Target, the C-terminal domain-containing protein of sporulation initiation factor Spo0A, from an uncultured Intestinimonas species: MPMKMSHIEDELRAIGVTPRYRGYAQAALAIELVLEDNTRLCGIMKEVYWEVADLCGCSRYAVERNLRTISHRAWRAAPERLREIAGYPMSASPTASELIAILALYIRRQDAVLSPAAPAAPG
Binder, a nanobody, as it stands at the start: QVQLQESGGGLVQAGGSLRLSCAASGNISRINYIGWYRQAPGKEREFVAGIFGTLTEYADSVKGRFTISRDNAKNTVYLQMNSLKPEDTAVYYCAAKEMRRTKRYWGQGTQVTVSS

This is the structural model for those sequences.
């Protein structure tokens, strides 16, 4: 059951980001990659961008550009929602990496409340 | 291991349609990405379309003409190709991977030829 991706898409929609925008799938994939590995939140975003680029058949620079556009769109559409989920004051559009981190951390907090410490299936 | 079998290629006139299939078998429980790539003679392989869960992505050159879809019950991914052009002529490959792992599994390819 891909509940994680469903949550990612719900949160993107809540900030005005829908599948019509170039980079929507790239943003969703970037968030999923960060959710799978917490160390990526510490600023190894180029590794995330390279993997998204590889999956989507484009350059890392195109991914970064597309995600920057997504960030500006979200800021224009839902700045108060962005401040709410970030949990800190914001006076301007987040960077692409900030947006991904904001959403990933928020979704992780929600998943922890809803599915506390679900055990890993034995191998 | 993971085995991929493409089918559905062939010869078609420009403007026509084909539907490619990529059937996956073997140890596929962790596969969460399947994509289509194509390679014309003398050219590098290029991305065509990919599916990851409910998300889809398309190369700009095929967007609006090609549709990727998945039948989880059959472990099969489809590429519906409409409004075909001679420049779509290539060998089409499907590839599968577990996200976050570098290993990709490749099919053997299926030839698509679009005549004018």
């Amino acid at each position: 059951m891909p509940m994680k991706m469903s949550h990612i898409e719900d949160e993107l929609r809540a900030i005005g980001v829908t599948p019509r925008y170039r980079g929507y799938a790239q943003a969703a994939l970037a968030i999923e990659l960060v959710l799978e590995d917490n160390t990526r939140l510490c600023g190894i975003m180029k590794e995330v961008y390279w993997e998204v680029a590889d999956l989507c058949g484009c350059s890392r620079y195109a991914v970064e550009r597309n995600l920057r556009t997504i960030s500006h769109r979200a800021w224009r559409a839902a700045p108060e929602r962005l401040r709410e989920i970030a949990g800190y004051p914001m006076s301007a559009s987040p960077t692409a990496s900030e947006l991904i981190a904001i959403l990933a951390l928020y979704i992780r907090r929600q998943d922890a409340v809803l599915s506390p410490a679900a055990p890993a299936a034995p191998g | 291991q993971v085995q991929l079998q493409e089918s559905g290629g062939g010869l078609v006139q420009a403007g026509g349609s084909l539907r490619l299939s990529c059937a996956a078998s073997g140890n596929i429980s962790r596969i969460n990405y399947i994509g289509w790539y194509r390679q014309a003679p003398g050219k590098e392989r290029e991305f065509v379309a990919g599916i990851f869960g409910t998300l889809t992505e398309y190369a700009d050159s095929v967007k609006g003409r090609f549709t990727i879809s998945r039948d989880n019950a059959k472990n099969t991914v489809y590429l519906q190709m409409n409004s075909l052009k001679p420049e779509d002529t290539a060998v089409y490959y499907c590839a599968a991977k577990e996200m976050r792992r570098t290993k990709r599994y490749w099919g053997q390819g299926t030839q698509v030829t679009v005549s004018s």

Spo0A is a transcription factor that helps switch bacteria into spore formation. The site is mostly helical. Target residues Met5, Tyr24, Ala25, Ala28, Leu29, Leu33 and Leu55 offer greasy surface, while Glu9, Glu32, Glu36, Glu51 and Asp54 make much of the surroundings acidic. Lys4 and Arg40 add positive charge, and Cys56 and Gly57 lie at one end. Every structure and every ranking described here comes from computation; none has been measured.

Binder residues are numbered straight along the chain, not by an antibody scheme. In the starting design, CDR2 supplies Phe52 and Leu55 to the greasy surface, and CDR3 supplies Lys97, Met99, Arg100 and Arg104. Tyr33 of CDR1 reaches the target's Leu55. Each design below is compared with the template, meaning the best design so far, which at first is the starting design.

The first design carries p.Lys97Ile, in CDR3. In the template, Lys97 forms a salt bridge with the target's Glu51 and rests against its Leu55. The swap is predicted to bind worse, so the template stays. The model gives no reliable placement for Ile97, so its contacts can't be read. Isoleucine could still suit Leu55, but it has no charge or polar group to offer Glu51, which probably explains the loss.

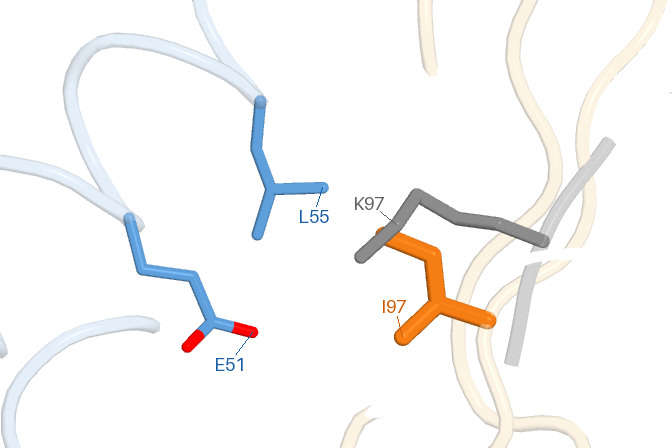
Close-up of p.Lys97Ile, with the old side chain in gray, the new one in orange, and the target's Glu51 and Leu55 in blue. Dashes in these pictures mark polar contacts in a single prediction; the description keeps to bonds found in a majority of the models.

Next comes p.Arg104Asp, near the end of CDR3. Arg104 makes a salt bridge with the target's Asp54. The modelled interaction gets weaker, and the template is unchanged. Where Asp104 would settle is unclear. The likely trouble is charge: the swap replaces a positive partner for Asp54 with a second negative group.

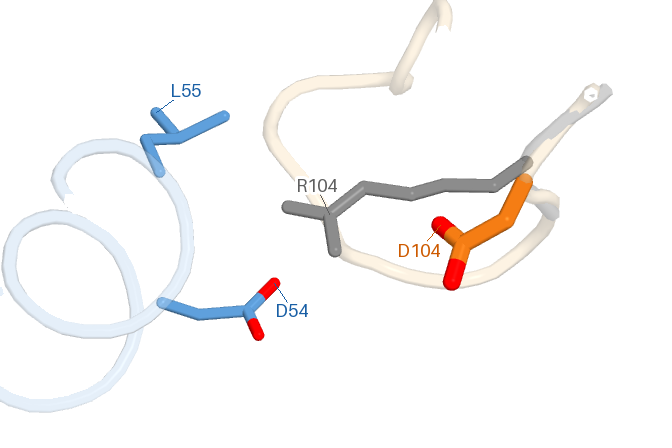
Close-up of p.Arg104Asp, with the target's Asp54 and Leu55.

The next design joins two swaps, p.Glu57Met/Arg104Tyr. Glu57, in CDR2, lies against the target's Cys56, and Arg104 holds its salt bridge with Asp54. Together the swaps bring a predicted gain, and this design becomes the template. Met57 now rests on Leu29, and Tyr104 hydrogen-bonds to Asp54. Phe52 also gains contact with Met5 and Glu32 of the target. A flexible, greasy methionine plausibly suits Leu29 better than a charged glutamate would, but this design alone can't say which swap earns the credit.

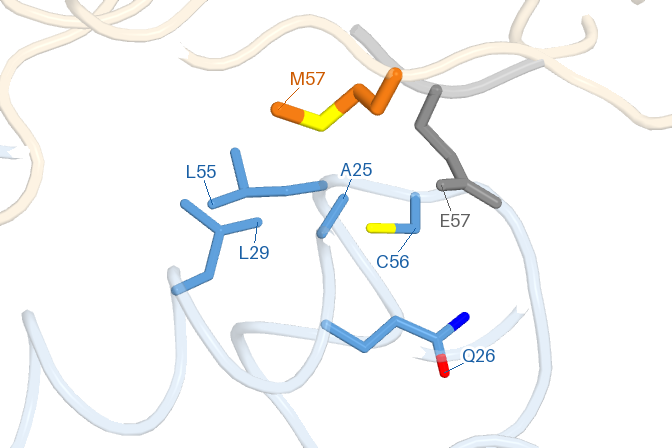
Close-up of p.Glu57Met, with the target's Ala25, Gln26, Leu29, Leu55 and Cys56.

The swap p.Leu55Tyr falls at the heart of CDR2. The binder's Leu55 is surrounded by the target's Met5, Glu9, Tyr24, Ala25, Ala28 and Leu29. This design is predicted to bind far worse, and the template is kept. No trustworthy position emerges for Tyr55. A leucine already touching six residues probably leaves little room for a larger, more polar ring.

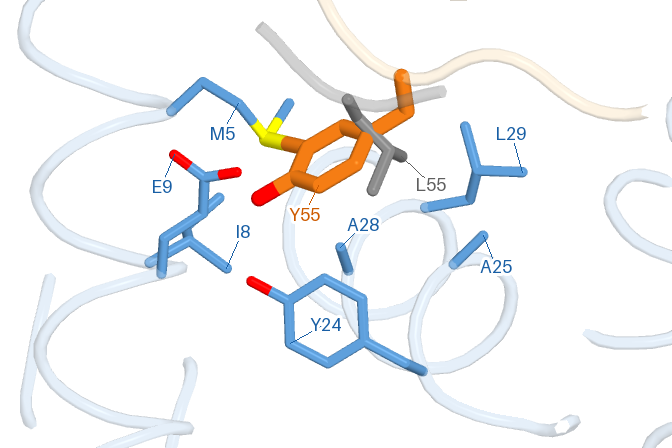
Close-up of p.Leu55Tyr, with the target's Met5, Ile8, Glu9, Tyr24, Ala25, Ala28 and Leu29.

Also in CDR2, p.Phe52Gly acts on a ring that lies against the target's Met5, Leu29 and Glu32. The predicted loss is large, and the template does not move. The model is unsure how the altered loop sits. Glycine has no side chain, so the simplest reading is that the ring's greasy contact disappears with nothing to replace it.

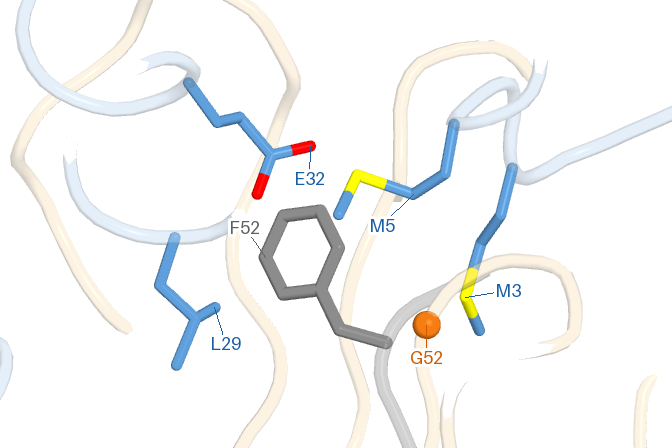
Close-up of p.Phe52Gly, with the target's Met3, Met5, Leu29 and Glu32.

The swap p.Tyr104Arg puts arginine back at position 104 while Met57 stays. Tyr104 hydrogen-bonds to the target's Asp54. Affinity is expected to rise by a wide margin, and this design is the new template. Arg104 regains its salt bridge with Asp54, and Arg100 now touches the target's Arg40. Opposite charges probably make the stronger pairing here. The result also settles the earlier question: the template now differs from the starting design only at position 57, so p.Glu57Met is favorable by itself, and tyrosine at 104 was holding the pair back.

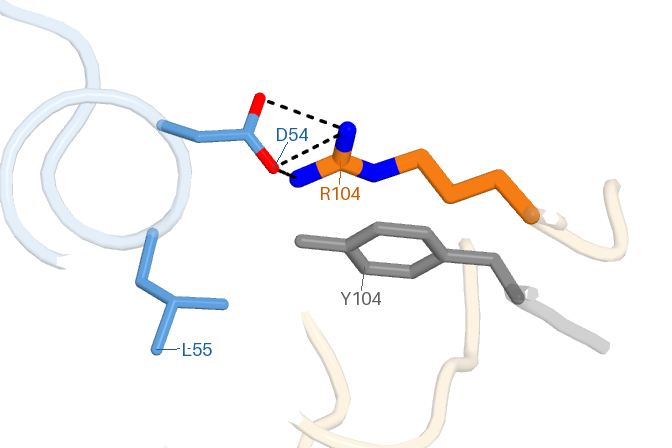
Close-up of p.Tyr104Arg, with the target's Asp54 and Leu55.

Further along CDR3 is p.Thr102Arg. Thr102 has no steady contact with the target. The swap is predicted to bind worse, so it is not carried forward. Arg102 does find a salt bridge with the target's Glu47, but it also comes near Arg40, which has the same charge. Around it, Phe47 gains contact with the target's Leu55 and the backbone of Met99 hydrogen-bonds to Arg40, while Met57 loses Cys56 and Arg100 moves off Arg40. Repulsion between Arg102 and Arg40 may outweigh the new salt bridge.

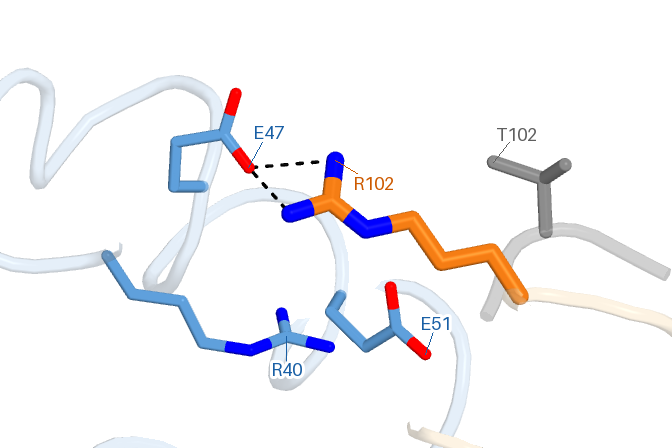
Close-up of p.Thr102Arg, the old binder laid onto the new pose, with the target's Arg40, Glu47 and Glu51.

In CDR1, p.Tyr33Asp changes a residue that does two jobs: its side chain hydrogen-bonds to the backbone of the target's Leu55, and its ring lies against that same leucine. The modelled interaction becomes much weaker, and the template holds. Asp33 has no dependable placement. A short, charged side chain is a poor match for a leucine, and the target's Glu51 and Asp54 are close by in sequence, so added negative charge is probably unwelcome too.

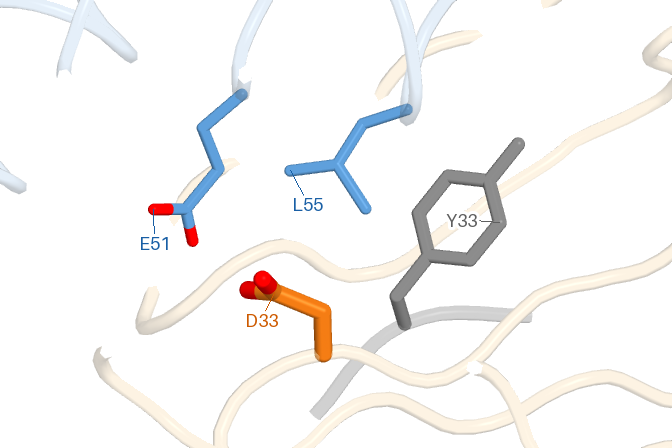
Close-up of p.Tyr33Asp, with the target's Glu51 and Leu55.

The same position is tested with p.Tyr33Met, again replacing the ring that both touches Leu55 and hydrogen-bonds to its backbone. Here too the design is predicted to bind far worse, and the template remains. This time the pose is readable. Met33 still lies against Leu55, and Met99 gains contact with the target's Glu32, but the hydrogen bond is gone. Greasy contact alone does not seem to be enough at this position; the tyrosine's polar group appears to matter as well.

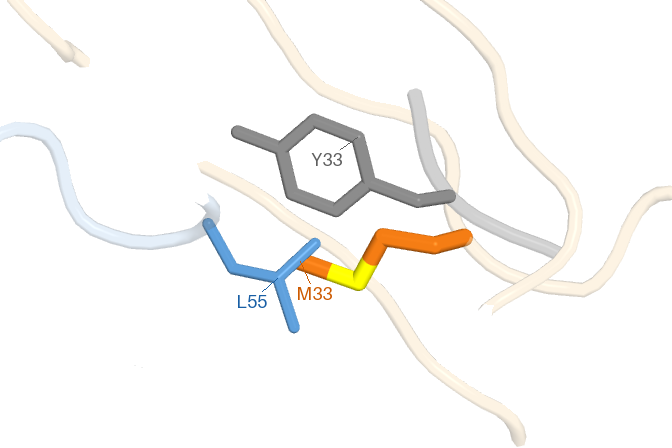
Close-up of p.Tyr33Met, with the target's Leu55.

Back in CDR3, p.Lys97Glu reverses a charge. In the current template, Lys97 makes salt bridges with both Glu51 and Asp54 of the target and touches Leu55. Affinity is expected to drop sharply, and the template stays in place. The contacts of Glu97 can't be read with confidence. The probable cause is simple: a negative side chain now faces two negative residues.

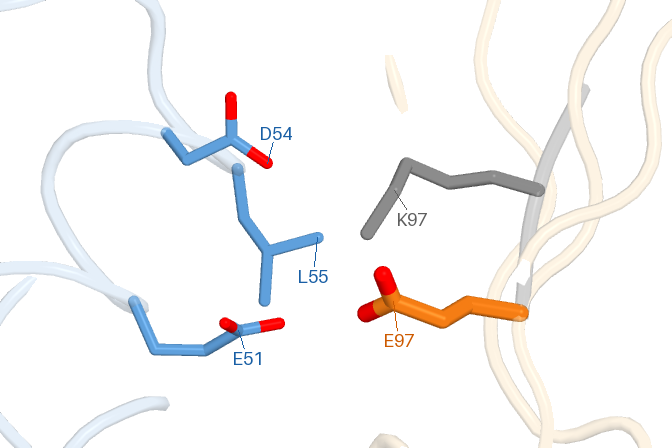
Close-up of p.Lys97Glu, with the target's Glu51, Asp54 and Leu55.

With p.Leu55Arg, the binder's central CDR2 leucine is changed again. It touches the target's Met5, Tyr24, Ala25, Ala28 and Leu29. The result is another large predicted loss, and the template is retained. The new contacts look attractive on paper: Arg55 forms salt bridges with Glu9 and Glu32 and still touches Met5, Ala28 and Leu29. Yet contact with Tyr24 and Ala25 is lost, Thr54 gives up its hydrogen bond to Glu9, and Phe52 trades Met5 for Leu33. A likely reading is that placing a charged group on this mostly greasy patch costs more than the salt bridges return.

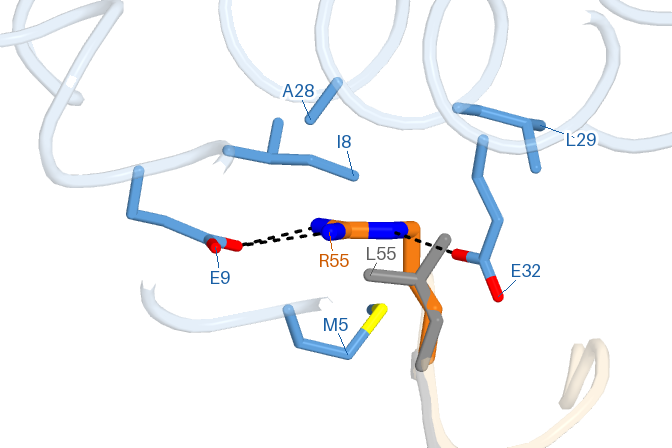
Close-up of p.Leu55Arg, the old binder laid onto the new pose, with the target's Met5, Ile8, Glu9, Ala28, Leu29 and Glu32.

Position 57 in CDR2 returns with p.Met57Asp. Met57 lies against the target's Leu29 and Cys56. This swap is predicted to bind far worse, and Met57 is kept in the template. The model can't place Asp57 reliably. Aspartate is shorter than methionine and charged, so it probably can't replace the greasy contact with Leu29.

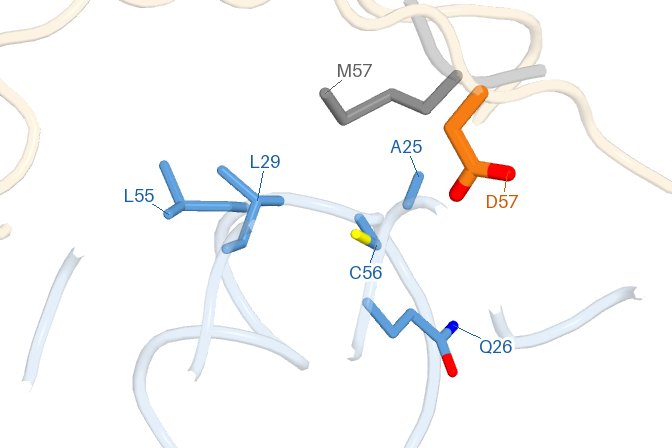
Close-up of p.Met57Asp, with the target's Ala25, Gln26, Leu29, Leu55 and Cys56.

One residue earlier, p.Thr56Ser removes a single methyl group. Thr56 has only marginal contact with the target's Ala25. Predicted binding is essentially unchanged, and the template carries on as before. Ser56 keeps the same marginal contact. A small change at the edge of the interface gives the model little to respond to.

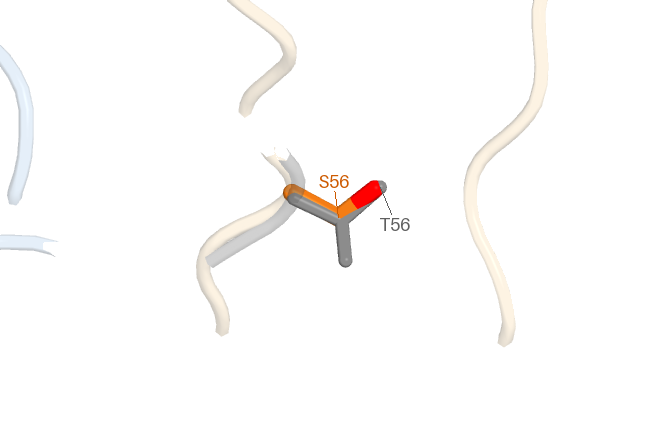
Close-up of p.Thr56Ser, where no target residue is close enough to be drawn.

The next design changes two CDR3 positions, p.Lys97Tyr/Arg104Gln. Lys97 makes salt bridges with the target's Glu51 and Asp54 and touches Leu55, while Arg104 makes its own salt bridge with Asp54. The pair is predicted to bind far worse, so neither swap is adopted. Neither new side chain has a confident position. Both positive charges facing the acidic residues are gone, which may explain the loss, but this design can't divide the blame.

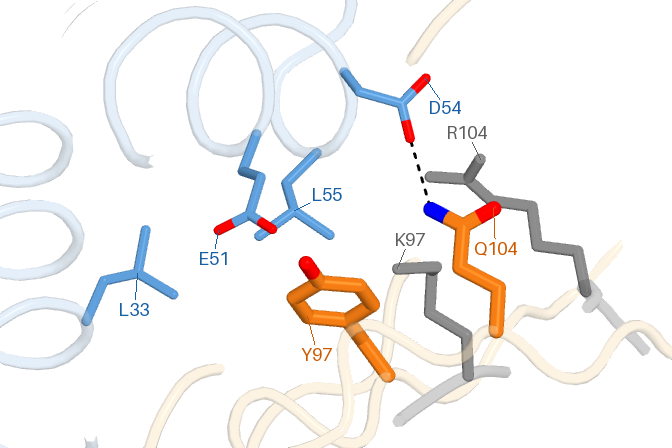
Close-up of p.Lys97Tyr/Arg104Gln, with the target's Leu33, Glu51, Asp54 and Leu55.

Now p.Lys97Tyr appears alone, with Arg104 left in place. The lysine it replaces has the same salt bridges with Glu51 and Asp54 and the same contact with Leu55. This design is predicted to bind better and becomes the template. Tyr97 hydrogen-bonds to Glu51 and keeps its contact with Leu55, while the whole pose shifts. Asn32 now hydrogen-bonds to Glu32 and Glu36, and the side chain of Tyr37 to the backbone of Asp54. In exchange, Thr54 loses Glu9, and the binder's Leu55 loses Ala28 and Leu29. Tyrosine offers both a broad ring and a polar group, which plausibly suits a leucine beside a glutamate, though the shift makes the cause hard to pin down. The comparison does show that p.Arg104Gln is what spoiled the previous pair.

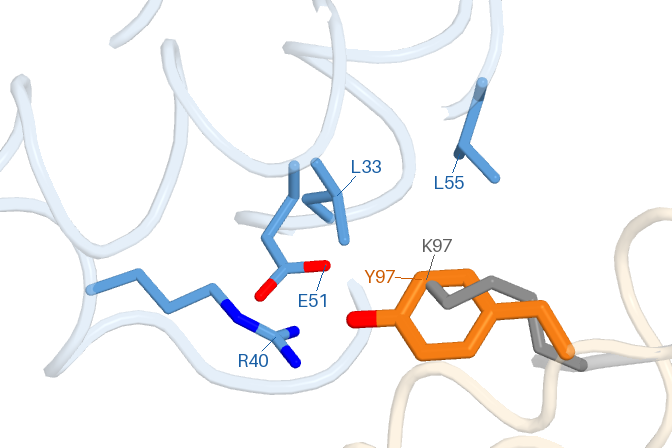
Close-up of p.Lys97Tyr, the old binder laid onto the new pose, with the target's Leu33, Arg40, Glu51 and Leu55.

The same position is changed again by p.Tyr97Val. Tyr97 hydrogen-bonds to the target's Glu51 and touches its Leu55. A predicted loss follows, and Tyr97 stays in the template. Val97 still meets Leu55 but has nothing polar for Glu51. Elsewhere, Asn32 loses Glu32, Met99 loses Glu36, Tyr37 moves its hydrogen bond to the backbone of Leu55, and Arg100 gains one to the backbone of Glu36. As with isoleucine earlier, a purely greasy side chain seems to meet only half of what this spot offers.

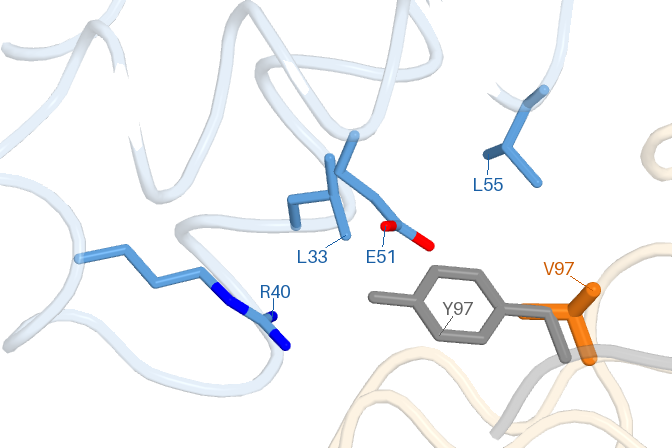
Close-up of p.Tyr97Val, with the target's Leu33, Arg40, Glu51 and Leu55.

In CDR1, p.Ser29Lys changes a residue with no steady contact with the target. The model sees no real difference in binding, and the template is not replaced. Lys29 makes no steady contact either, although Thr54 recovers its hydrogen bond to Glu9. The new charge probably sits too far from the target to matter much.

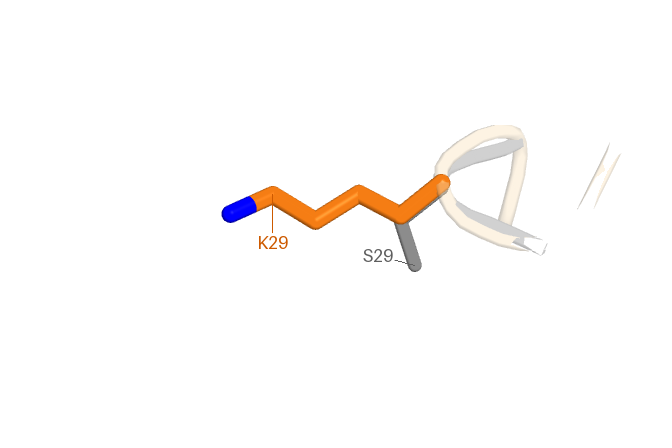
Close-up of p.Ser29Lys, where no target residue is close enough to be drawn.

Position 97 is then given a positive charge once more, by p.Tyr97Arg. The tyrosine holds its hydrogen bond to Glu51 and its contact with Leu55. Predicted affinity comes out about level, so the template keeps Tyr97. Arg97 makes salt bridges with Glu36 and Glu51 and still touches Leu55, but it also comes close to the like-charged Arg40. Thr54 regains Glu9, and the binder's Leu55 regains Ala28 and Leu29, while Asn32 loses Glu32, Phe52 loses Ala28 and Met99 loses Glu32. Gains and losses seem to cancel out.

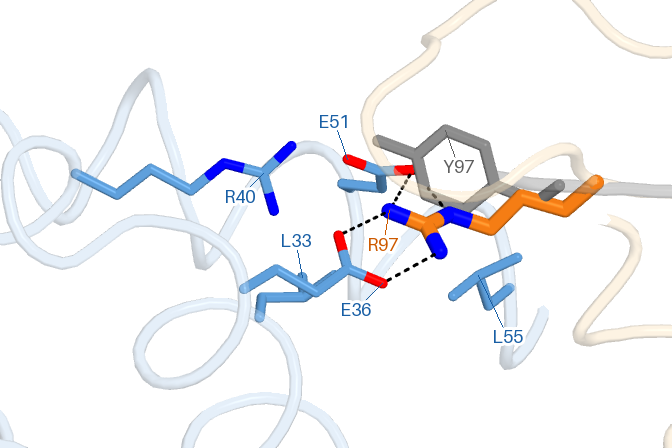
Close-up of p.Tyr97Arg, with the target's Leu33, Glu36, Arg40, Glu51 and Leu55.

Another design pairs p.Gly53Glu in CDR2 with p.Arg104Lys in CDR3. Gly53 has no steady contact with the target, and Arg104 now makes salt bridges with both Glu51 and Asp54. The pair is expected to reduce affinity, and the template stands. Glu53 lies against the target's Met5, while Lys104 keeps Asp54 but loses Glu51. That lost salt bridge may contribute, as may a charged group set against a greasy methionine; the two effects can't be separated here.

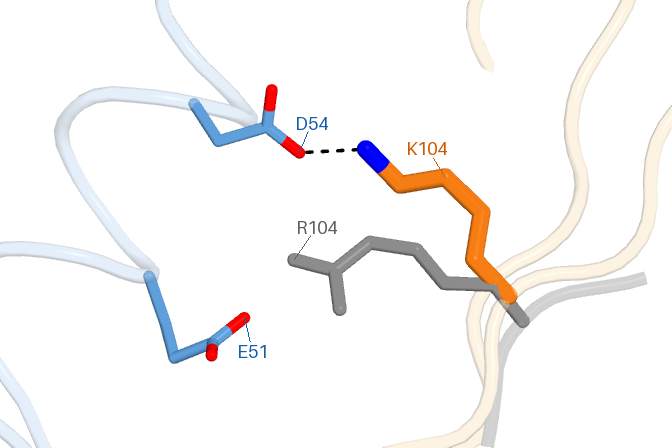
Close-up of p.Arg104Lys, with the target's Glu51 and Asp54.

The template at this point is the best design overall. It differs from the starting design by p.Glu57Met/Lys97Tyr, and it is predicted to bind far better: QVQLQESGGGLVQAGGSLRLSCAASGNISRINYIGWYRQAPGKEREFVAGIFGTLTMYADSVKGRFTISRDNAKNTVYLQMNSLKPEDTAVYYCAAYEMRRTKRYWGQGTQVTVSS

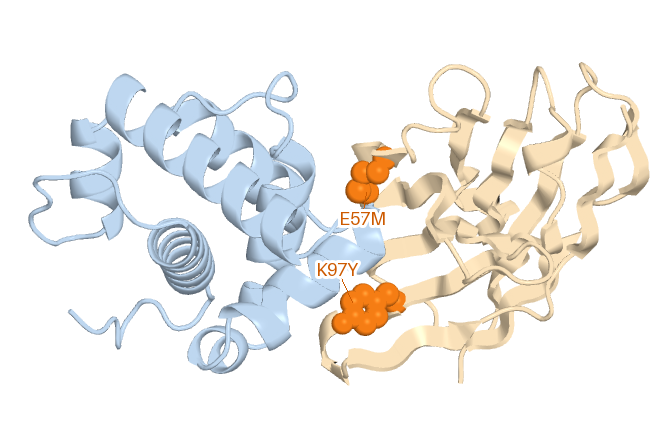
The whole final complex, with the target in pale blue, the binder in pale orange, and the side chains that differ from the starting design as orange spheres.

Taken together, the predictions favor a binder that sets greasy side chains on the target's helical patch and surrounds them with polar or positive groups facing its acids. In CDR2, they favor keeping Leu55, since both a larger ring and a charged chain cost a great deal there, even when the charge finds salt bridges. Phe52 should keep its bulk; glycine is the only replacement tried. Position 57 favors methionine over either acid tested.

In CDR1, Tyr33 seems to need both its ring and its polar group, as methionine keeps the contact with the target's Leu55 and still fares far worse. In CDR3, position 97 wants a side chain that can touch Leu55 and also satisfy Glu51. Tyrosine and arginine are predicted to do this about equally well, and lysine less well; isoleucine and valine lose ground, and glutamate loses much more. Position 104 favors arginine, facing Asp54 and Glu51. Tyrosine and glutamine are clearly poorer and aspartate is worse too, while lysine remains uncertain because it was tried only alongside p.Gly53Glu.

The main things to avoid are negative charge facing Glu51 and Asp54, charge forced onto the greasy patch, and extra positive charge near Arg40 unless something pays for it. Positions 29 and 56 tolerate the small set of changes tried, so they offer little leverage. A new salt bridge is no guarantee of a better prediction: what it displaces counts as well.